The target was Probable GTP-binding protein EngB, a bacterial protein.

Target sequence: MDQTNTDKPINLNSARFLVSAHYKRDWPEPTRSELAFAGRSNVGKSSAINAITRRRGLAKTSKTPGRTQQIVFFELDCGHRLVDLPGYGFAKVPLDIRRHWERIISDYLANRETLRALILPMDARRPLTPLDRQMLDWSAAANLAVHILLTKSDKLSRNQAARALLSVRRELADVPRTTVQLFSAQTRTGVDEASKAIIGFLEAE

Starting binder, a nanobody: QVQLVESGGGLVQAGGSLRLSCAASGFTSSLGFMYWYRQAPGKEREWVAAIGGYSGSTEYADSVKGRFTISRDNAKNTVYLQMNSLKPEDTAVYYCYVVFGGEYWGQGTQVTVSA

Structure prediction before any mutation:
Amino acid sequence: MDQTNTDKPINLNSARFLVSAHYKRDWPEPTRSELAFAGRSNVGKSSAINAITRRRGLAKTSKTPGRTQQIVFFELDCGHRLVDLPGYGFAKVPLDIRRHWERIISDYLANRETLRALILPMDARRPLTPLDRQMLDWSAAANLAVHILLTKSDKLSRNQAARALLSVRRELADVPRTTVQLFSAQTRTGVDEASKAIIGFLEAE
Amino acid sequence: QVQLVESGGGLVQAGGSLRLSCAASGFTSSLGFMYWYRQAPGKEREWVAAIGGYSGSTEYADSVKGRFTISRDNAKNTVYLQMNSLKPEDTAVYYCYVVFGGEYWGQGTQVTVSA
Repeated sequence: MDQTNTDKPINLNSARFLVSAHYKRDWPEPTRSELAFAGRSNVGKSSAINAITRRRGLAKTSKTPGRTQQIVFFELDCGHRLVDLPGYGFAKVPLDIRRHWERIISDYLANRETLRALILPMDARRPLTPLDRQMLDWSAAANLAVHILLTKSDKLSRNQAARALLSVRRELADVPRTTVQLFSAQTRTGVDEASKAIIGFLEAE
Repeated sequence: QVQLVESGGGLVQAGGSLRLSCAASGFTSSLGFMYWYRQAPGKEREWVAAIGGYSGSTEYADSVKGRFTISRDNAKNTVYLQMNSLKPEDTAVYYCYVVFGGEYWGQGTQVTVSA
């Protein structure tokens, strides 16, 4: 859509709020490429977005499952978008809330033509929860690349972090188009690596 | 387009076993999560079990844990529900279900457990 921005270098710091969408009809018109962030509530998804974009308070932490069913779109100066998917709960949620979340997320993953990849933060201390695996299964079904951020890695010793990384890589060896890195928004470990991966996914159009 | 066809239902005595199958077609890529739901007469449809595609992870409703086992054969695009130690309360129409790009339900297969 915005063809005048195709030659601009990607600047993740340029990210600005575009719209919150509760229903599919609220999704903005597709433009250039999109890259989405998914993950459990409280794994540090919002902190990762803010660290990667160098924008304090750009992404907001969800407080309750019912209040986080919106997809939030951020737009870069170049016209590419970062998308913050509603977090899936760590605590039990009513079945109708879970089914609504499943419909929204699976519809976006399956039907958003401009979506290029998924960034999937997981807490390095407890990776690959059942809901993380659901996201991986949906991403594989949609033929999406997934880049996993093992978040809060600063809470682990060097040896523990290395073991967590190798364990997740081994467990996902048969999952196509997945990559894994350590990450800490607090210490900025892996922020530059994640930024390069994100830029690479957006440029690959 | 995804199409789901269940089979394997029937009449069985309490304590018996049945194995349900759900054959999926119309996928252009690997299957994601697949679910079994059931609907007993006069009740709302309820979730029973789920299985992931690549991860192979499984989840079960509390009412069936330890008695039912969900599995899949990716080469056949088929999901199975092995139902052991069946109770009359398990009597229902069992539906295969996928949520991806839309909601897709099979037509269901009847399971009847006689007391």

Everything said here about structure or binding came out of a computer model, and none of it was measured at the bench.

The first mutant carried Ser29→Val + Tyr35→Ala, and its predicted binding was far worse than the template's, which at this point was the starting nanobody. Residues are numbered sequentially along each chain. Both positions lie in the binder's CDR1. In the template, the Ser29 side chain hydrogen-bonded to the backbone of target Ala141, and Tyr35 hydrogen-bonded to target Glu102 and Gln134. The mutant's pose was too uncertain to read new contacts from. Neither Val nor Ala has a side chain that can hydrogen-bond, so lost polar contacts probably contributed. The template stayed.

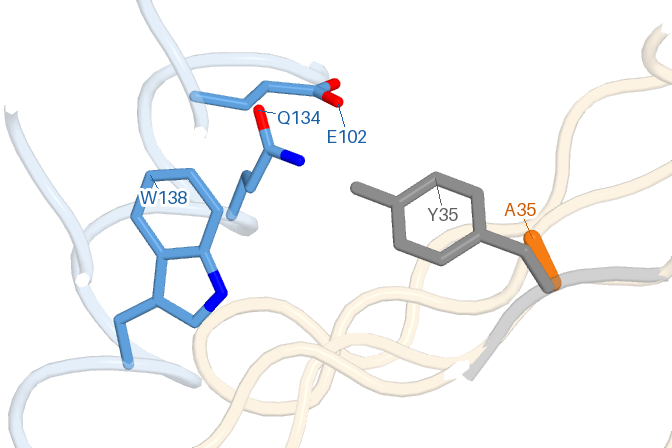
Tyr35→Ala on the binder, modelled onto the template's pose, with the old side chain in gray, the new one in orange and target residues Glu102, Gln134 and Trp138 in blue. Throughout, dashed lines are the polar contacts of just the one model drawn; a bond that most other predictions lack is treated as absent in the text.

Next came Tyr35→Ile + Ser57→Glu, a poorer predicted binder than the same template. Ile35 was bulkier than Ala but equally unable to hydrogen-bond to Glu102 or Gln134, which may have mattered. Ser57, in CDR2, had packed against target Arg133. A Glu there might have been expected to attract that Arg, yet the pair of mutations still lost ground, and without a dependable pose their effects could not be separated.

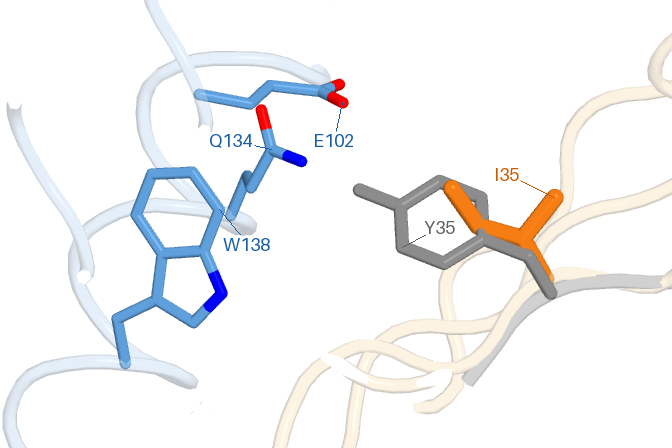
Tyr35→Ile on the binder, modelled onto the template's pose, near target Glu102, Gln134 and Trp138.

The following mutant moved to CDR3 with Phe100→Ile + Gly101→Ser, and computed binding went down sharply. In the template, Phe100 filled a largely nonpolar patch of the target made by Ser106, Leu109, Ala110, Trp138, Ala141 and Ala142. Gly101 only brushed Ser106, Ala110 and Asn111. Ile is nonpolar too, but it lacks the aromatic ring, and that loss is a plausible part of the cost. The model gave no trustworthy view of the new contacts, and the template was kept.

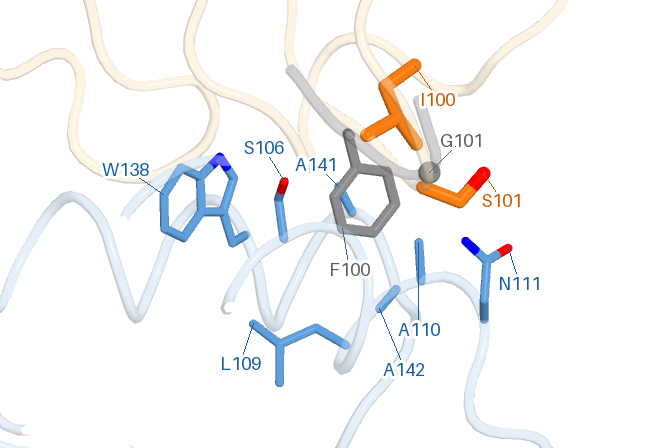
Phe100→Ile + Gly101→Ser on the binder, modelled onto the template's pose, near target residues including Ser106, Ala110, Asn111 and Trp138.

Val99→Asp, a single mutation in CDR3, was also a far poorer predicted binder. Val99 had packed on target Arg103, while its backbone hydrogen-bonded to Trp138. Asp might look like a natural partner for Arg103, but any such attraction did not rescue the mutant. One likely reason is that a charged side chain replaced a nonpolar one at a packed position. With no reliable pose, that remained an inference, and the template did not change.

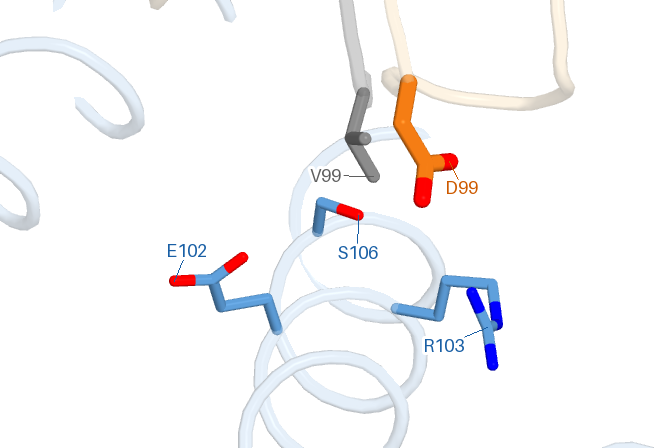
Val99→Asp on the binder, near target Glu102, Arg103 and Ser106.

Then CDR2 was changed, with Gly52→Lys + Ser55→Glu, and predicted binding was reduced. Gly52 had made only slight contact with target Asp137. Ser55 had done more: it packed on Arg133 and hydrogen-bonded to Asp137 through both its backbone and its side chain. Glu55 put a negative charge near the negative Asp137, so repulsion may have outweighed any pull from Arg133. The mutant's own contacts could not be resolved, and Lys52 may have played a part. The template stood.

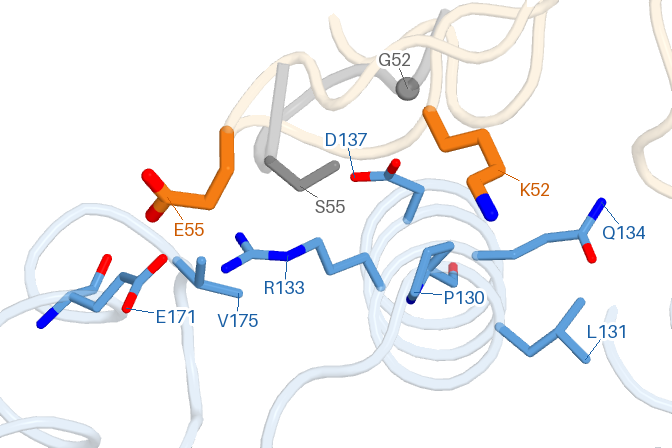
Gly52→Lys + Ser55→Glu on the binder, modelled onto the template's pose, near target residues including Arg133, Gln134 and Asp137.

Gly52→Arg + Glu59→Leu, also in CDR2, left computed binding far below the template's. Before the change, both residues were marginal, Gly52 near Asp137 and Glu59 near Pro130, so the lost contacts alone do not explain so large a drop. The target surface here includes several Arg residues, and the two mutations together added a positive charge and removed a negative one. Charge repulsion is therefore a reasonable guess, though the new pose was too unsure to test it.

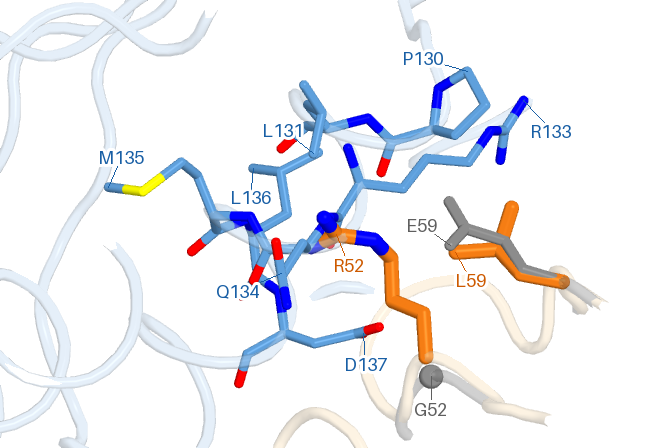
Gly52→Arg + Glu59→Leu on the binder, modelled onto the template's pose, near target residues including Pro130, Arg133 and Asp137.

With Ser30→Gly + Val99→Leu, predicted binding was improved, and this mutant became the new template. Ser30, in CDR1, had barely met Ala141; Gly30 formed a backbone-to-backbone hydrogen bond with it. Leu99 kept the backbone hydrogen bond to Trp138 and packed on Glu102, Arg103, Ser106 and Trp138, where Val99 had packed on Arg103 alone. The larger nonpolar side chain probably helped, but the two mutations were not tested apart. The backbone hydrogen bond from Gly53 to Asp137 was lost along the way.

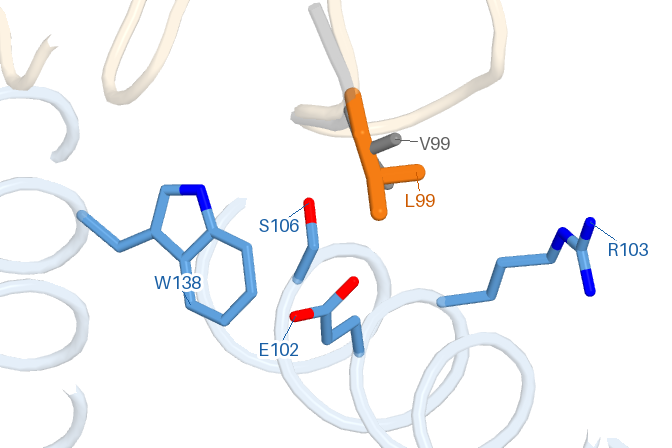
Val99→Leu on the binder, near target Glu102, Arg103, Ser106 and Trp138.

Onto that template went Ser55→Thr alone, and it was a far better predicted binder. Thr55 kept both hydrogen bonds to Asp137, one from its backbone and one from its side chain, and now packed on Arg133 and Asp137 as well. Neighboring Tyr54 also gained packing on Ala141. Thr has the hydroxyl of Ser plus a methyl group, so the likely benefit was extra packing at no polar cost. Because this mutation stood alone, the gain belongs to it. Thr55 was carried forward.

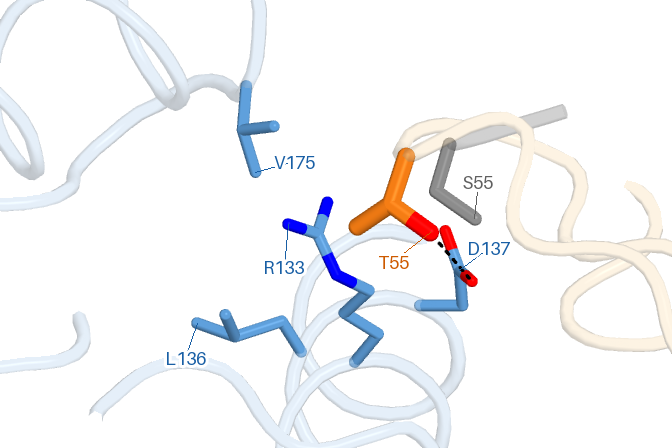
Ser55→Thr on the binder, near target Arg133, Leu136, Asp137 and Val175.

Tyr35→Asp + Leu99→Phe came next, and computed binding went down by a wide margin. Phe99 held on to Leu99's contacts with Glu102, Arg103 and Trp138, and added Ser106. Asp35, by contrast, made no stable contact, whereas Tyr35 had hydrogen-bonded to Gln134. Binder Glu103 also lost its packing on target Arg103. An acid at position 35, in the neighborhood of target Glu102, may have been unwelcome, but the pair does not prove which mutation did the harm. The template remained.

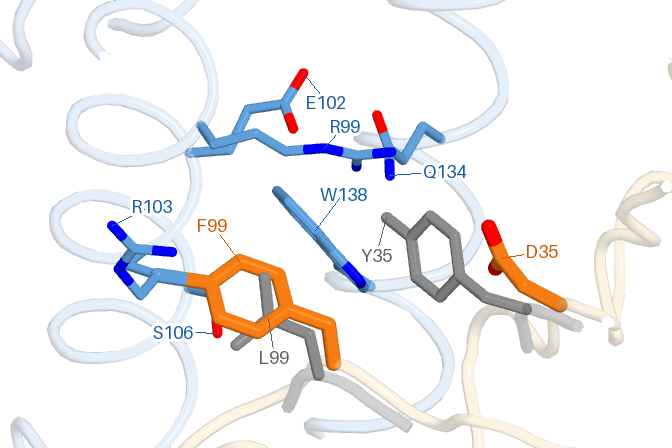
Tyr35→Asp + Leu99→Phe on the binder, near target residues including Glu102, Arg103, Gln134 and Trp138.

The mutant with Gly52→Arg + Phe100→His was far worse in predicted binding. Phe100 had been packing on Ala110, Trp138, Ala141 and Ala142. His is aromatic as well, but smaller and more polar, which probably suits that patch less. Arg52 was present too, so the blame cannot be assigned, and no clear set of new contacts emerged. The template was retained.

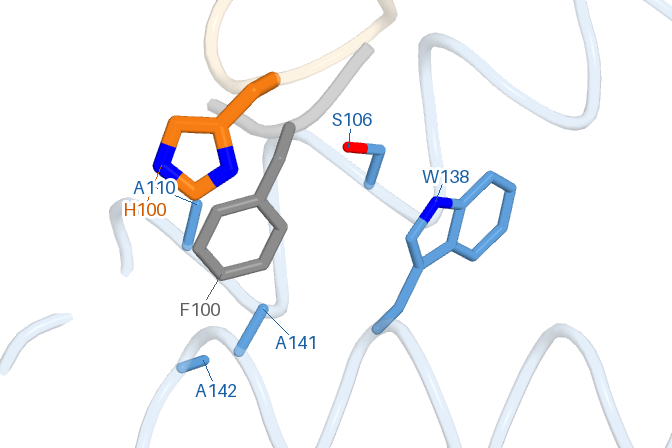
Phe100→His on the binder, near target Ser106, Ala110, Trp138, Ala141 and Ala142.

Tyr35→Gly + Thr55→Ile gave a poorer predicted binder. Ile55 kept its backbone hydrogen bond to Asp137 and packed on Arg133, Leu136, Asp137 and Val175, a wider spread than Thr55 had. It lost the side-chain hydrogen bond to Asp137, though, and Gly35 lost the one to Gln134. Elsewhere, Trp47 gained packing on Arg99, while Ser29 let go of the Ala141 backbone. More packing apparently did not make up for the missing polar contacts. The template was unchanged.

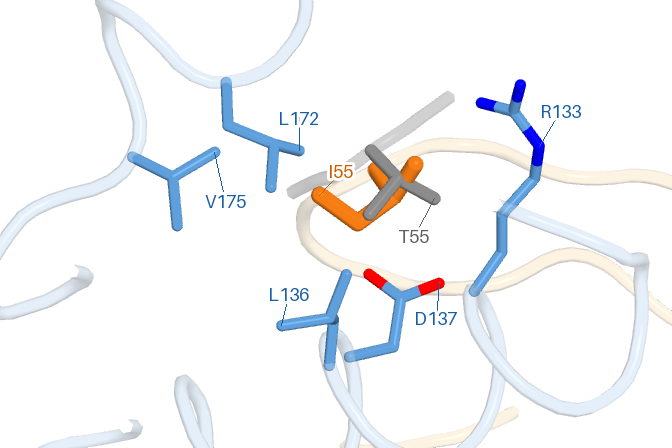
Thr55→Ile on the binder, near target Arg133, Leu136, Asp137, Leu172 and Val175.

For Gly32→His + Gly53→Tyr, in CDR1 and CDR2, predicted binding was reduced. Gly32 had lightly touched Asp137, Trp138 and Ala141; His32 only grazed Ala141. Tyr53 gained a backbone hydrogen bond to Asp137, and Leu99 gained packing on Ser106, but Phe100 lost its packing on Trp138. Two bulky side chains in place of Gly may have disturbed the fit, although the contacts alone do not settle the matter. The template held.

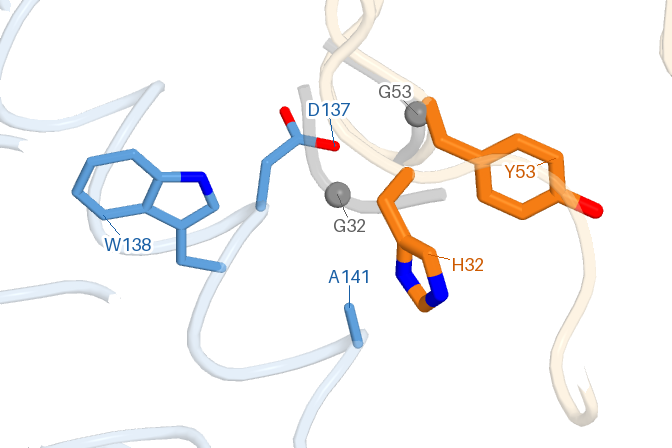
Gly32→His + Gly53→Tyr on the binder, near target Asp137, Trp138 and Ala141.

Thr55→Asp + Gly101→Arg was a far poorer predicted binder. Thr55 had its packing and paired hydrogen bonds at stake, and Gly101 had a backbone hydrogen bond to target Asn111. Asp55 set a negative charge beside Asp137, so repulsion is again a fair inference. What Arg101 did could not be judged, since the pose was not dependable. The template stayed in place.

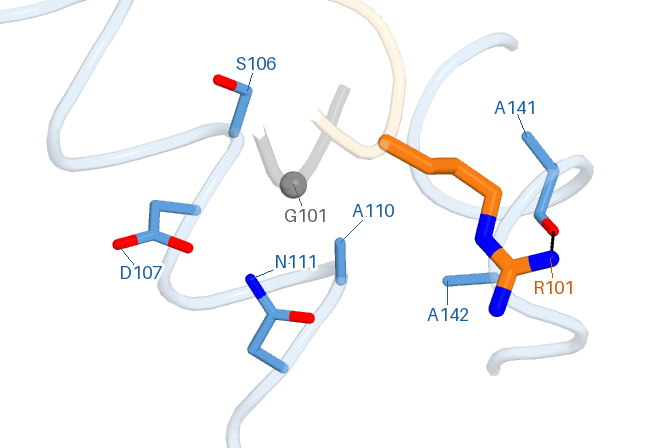
Gly101→Arg on the binder, near target residues including Ser106, Asp107, Ala110 and Asn111.

The next mutant, Phe33→Ile + Gly53→Ala, was a better predicted binder and became the template. In CDR1, Phe33 had packed on Gln134 and Asp137; Ile33 packed on Gln134 and Trp138. Ala53 gained a backbone hydrogen bond to Asp137, and Gly30 regained its backbone pairing with Ala141, while Ser29 lost its bond there. Moving a nonpolar side chain from Asp137 to Trp138 may have helped, but the mutations were not separated.

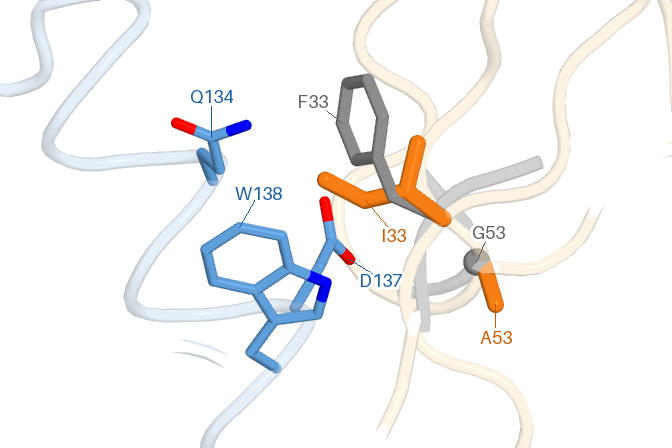
Phe33→Ile + Gly53→Ala on the binder, near target Gln134, Asp137 and Trp138.

Gly30→Pro + Glu103→Asp left predicted binding essentially unchanged, so the template was not replaced. Pro30 lost the backbone hydrogen bond to Ala141, as expected of a residue with no backbone NH. Asp103 kept the salt bridge with Arg103 but not the packing, and Phe100 lost its contact with Trp138. Why these losses cost so little overall, the contacts do not say.

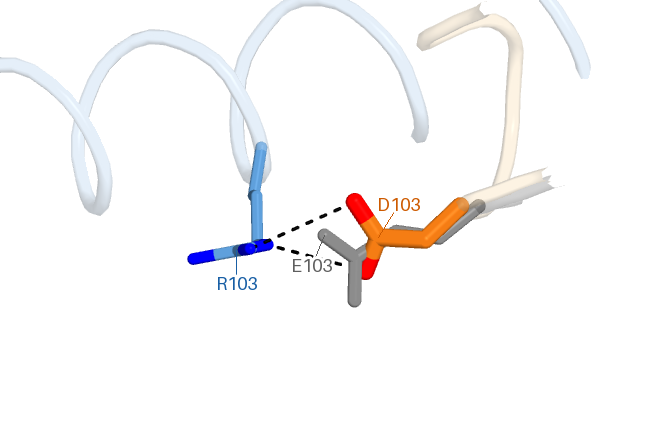
Glu103→Asp on the binder, near target Arg103.

The best design was therefore the starting nanobody with Ser30→Gly + Phe33→Ile + Gly53→Ala + Ser55→Thr + Val99→Leu, predicted to bind far better than the start.

Final sequence: QVQLVESGGGLVQAGGSLRLSCAASGFTSGLGIMYWYRQAPGKEREWVAAIGAYTGSTEYADSVKGRFTISRDNAKNTVYLQMNSLKPEDTAVYYCYVLFGGEYWGQGTQVTVSA

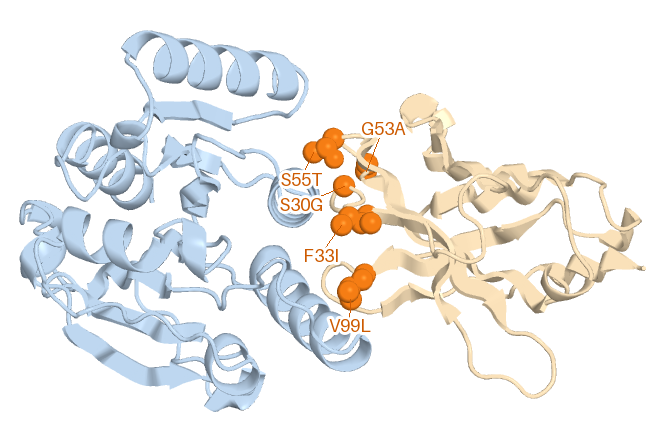
The whole final complex, with the target in pale blue, the binder in pale orange and the side chains that differ from the start as orange spheres.

What did this target want from a binder? The predictions favored Thr at 55, the clearest lesson: it paired a hydroxyl for Asp137 with a little nonpolar bulk, while mutants with an acid or Ile there did worse, always alongside a second mutation. At 99 they favored a nonpolar side chain, with Leu in the best design and Asp clearly harmful on its own. Phe100 suited the patch around Ala110, Trp138 and Ala141; Ile and His each appeared only in much weaker pairs.

Tyr35 was best left alone, since every mutant that replaced it fell back, though always with a partner mutation and although the final model shows no firm contact from it. An acid at 103 answered Arg103, and Glu59 formed a salt bridge with Arg98 in the final model. Small residues served at 30 and 53, where backbone contacts mattered more than side chains. The predictions advised against Lys or Arg at 52, and against extra negative charge beside Asp137, with the caution that those mutations were never tested alone.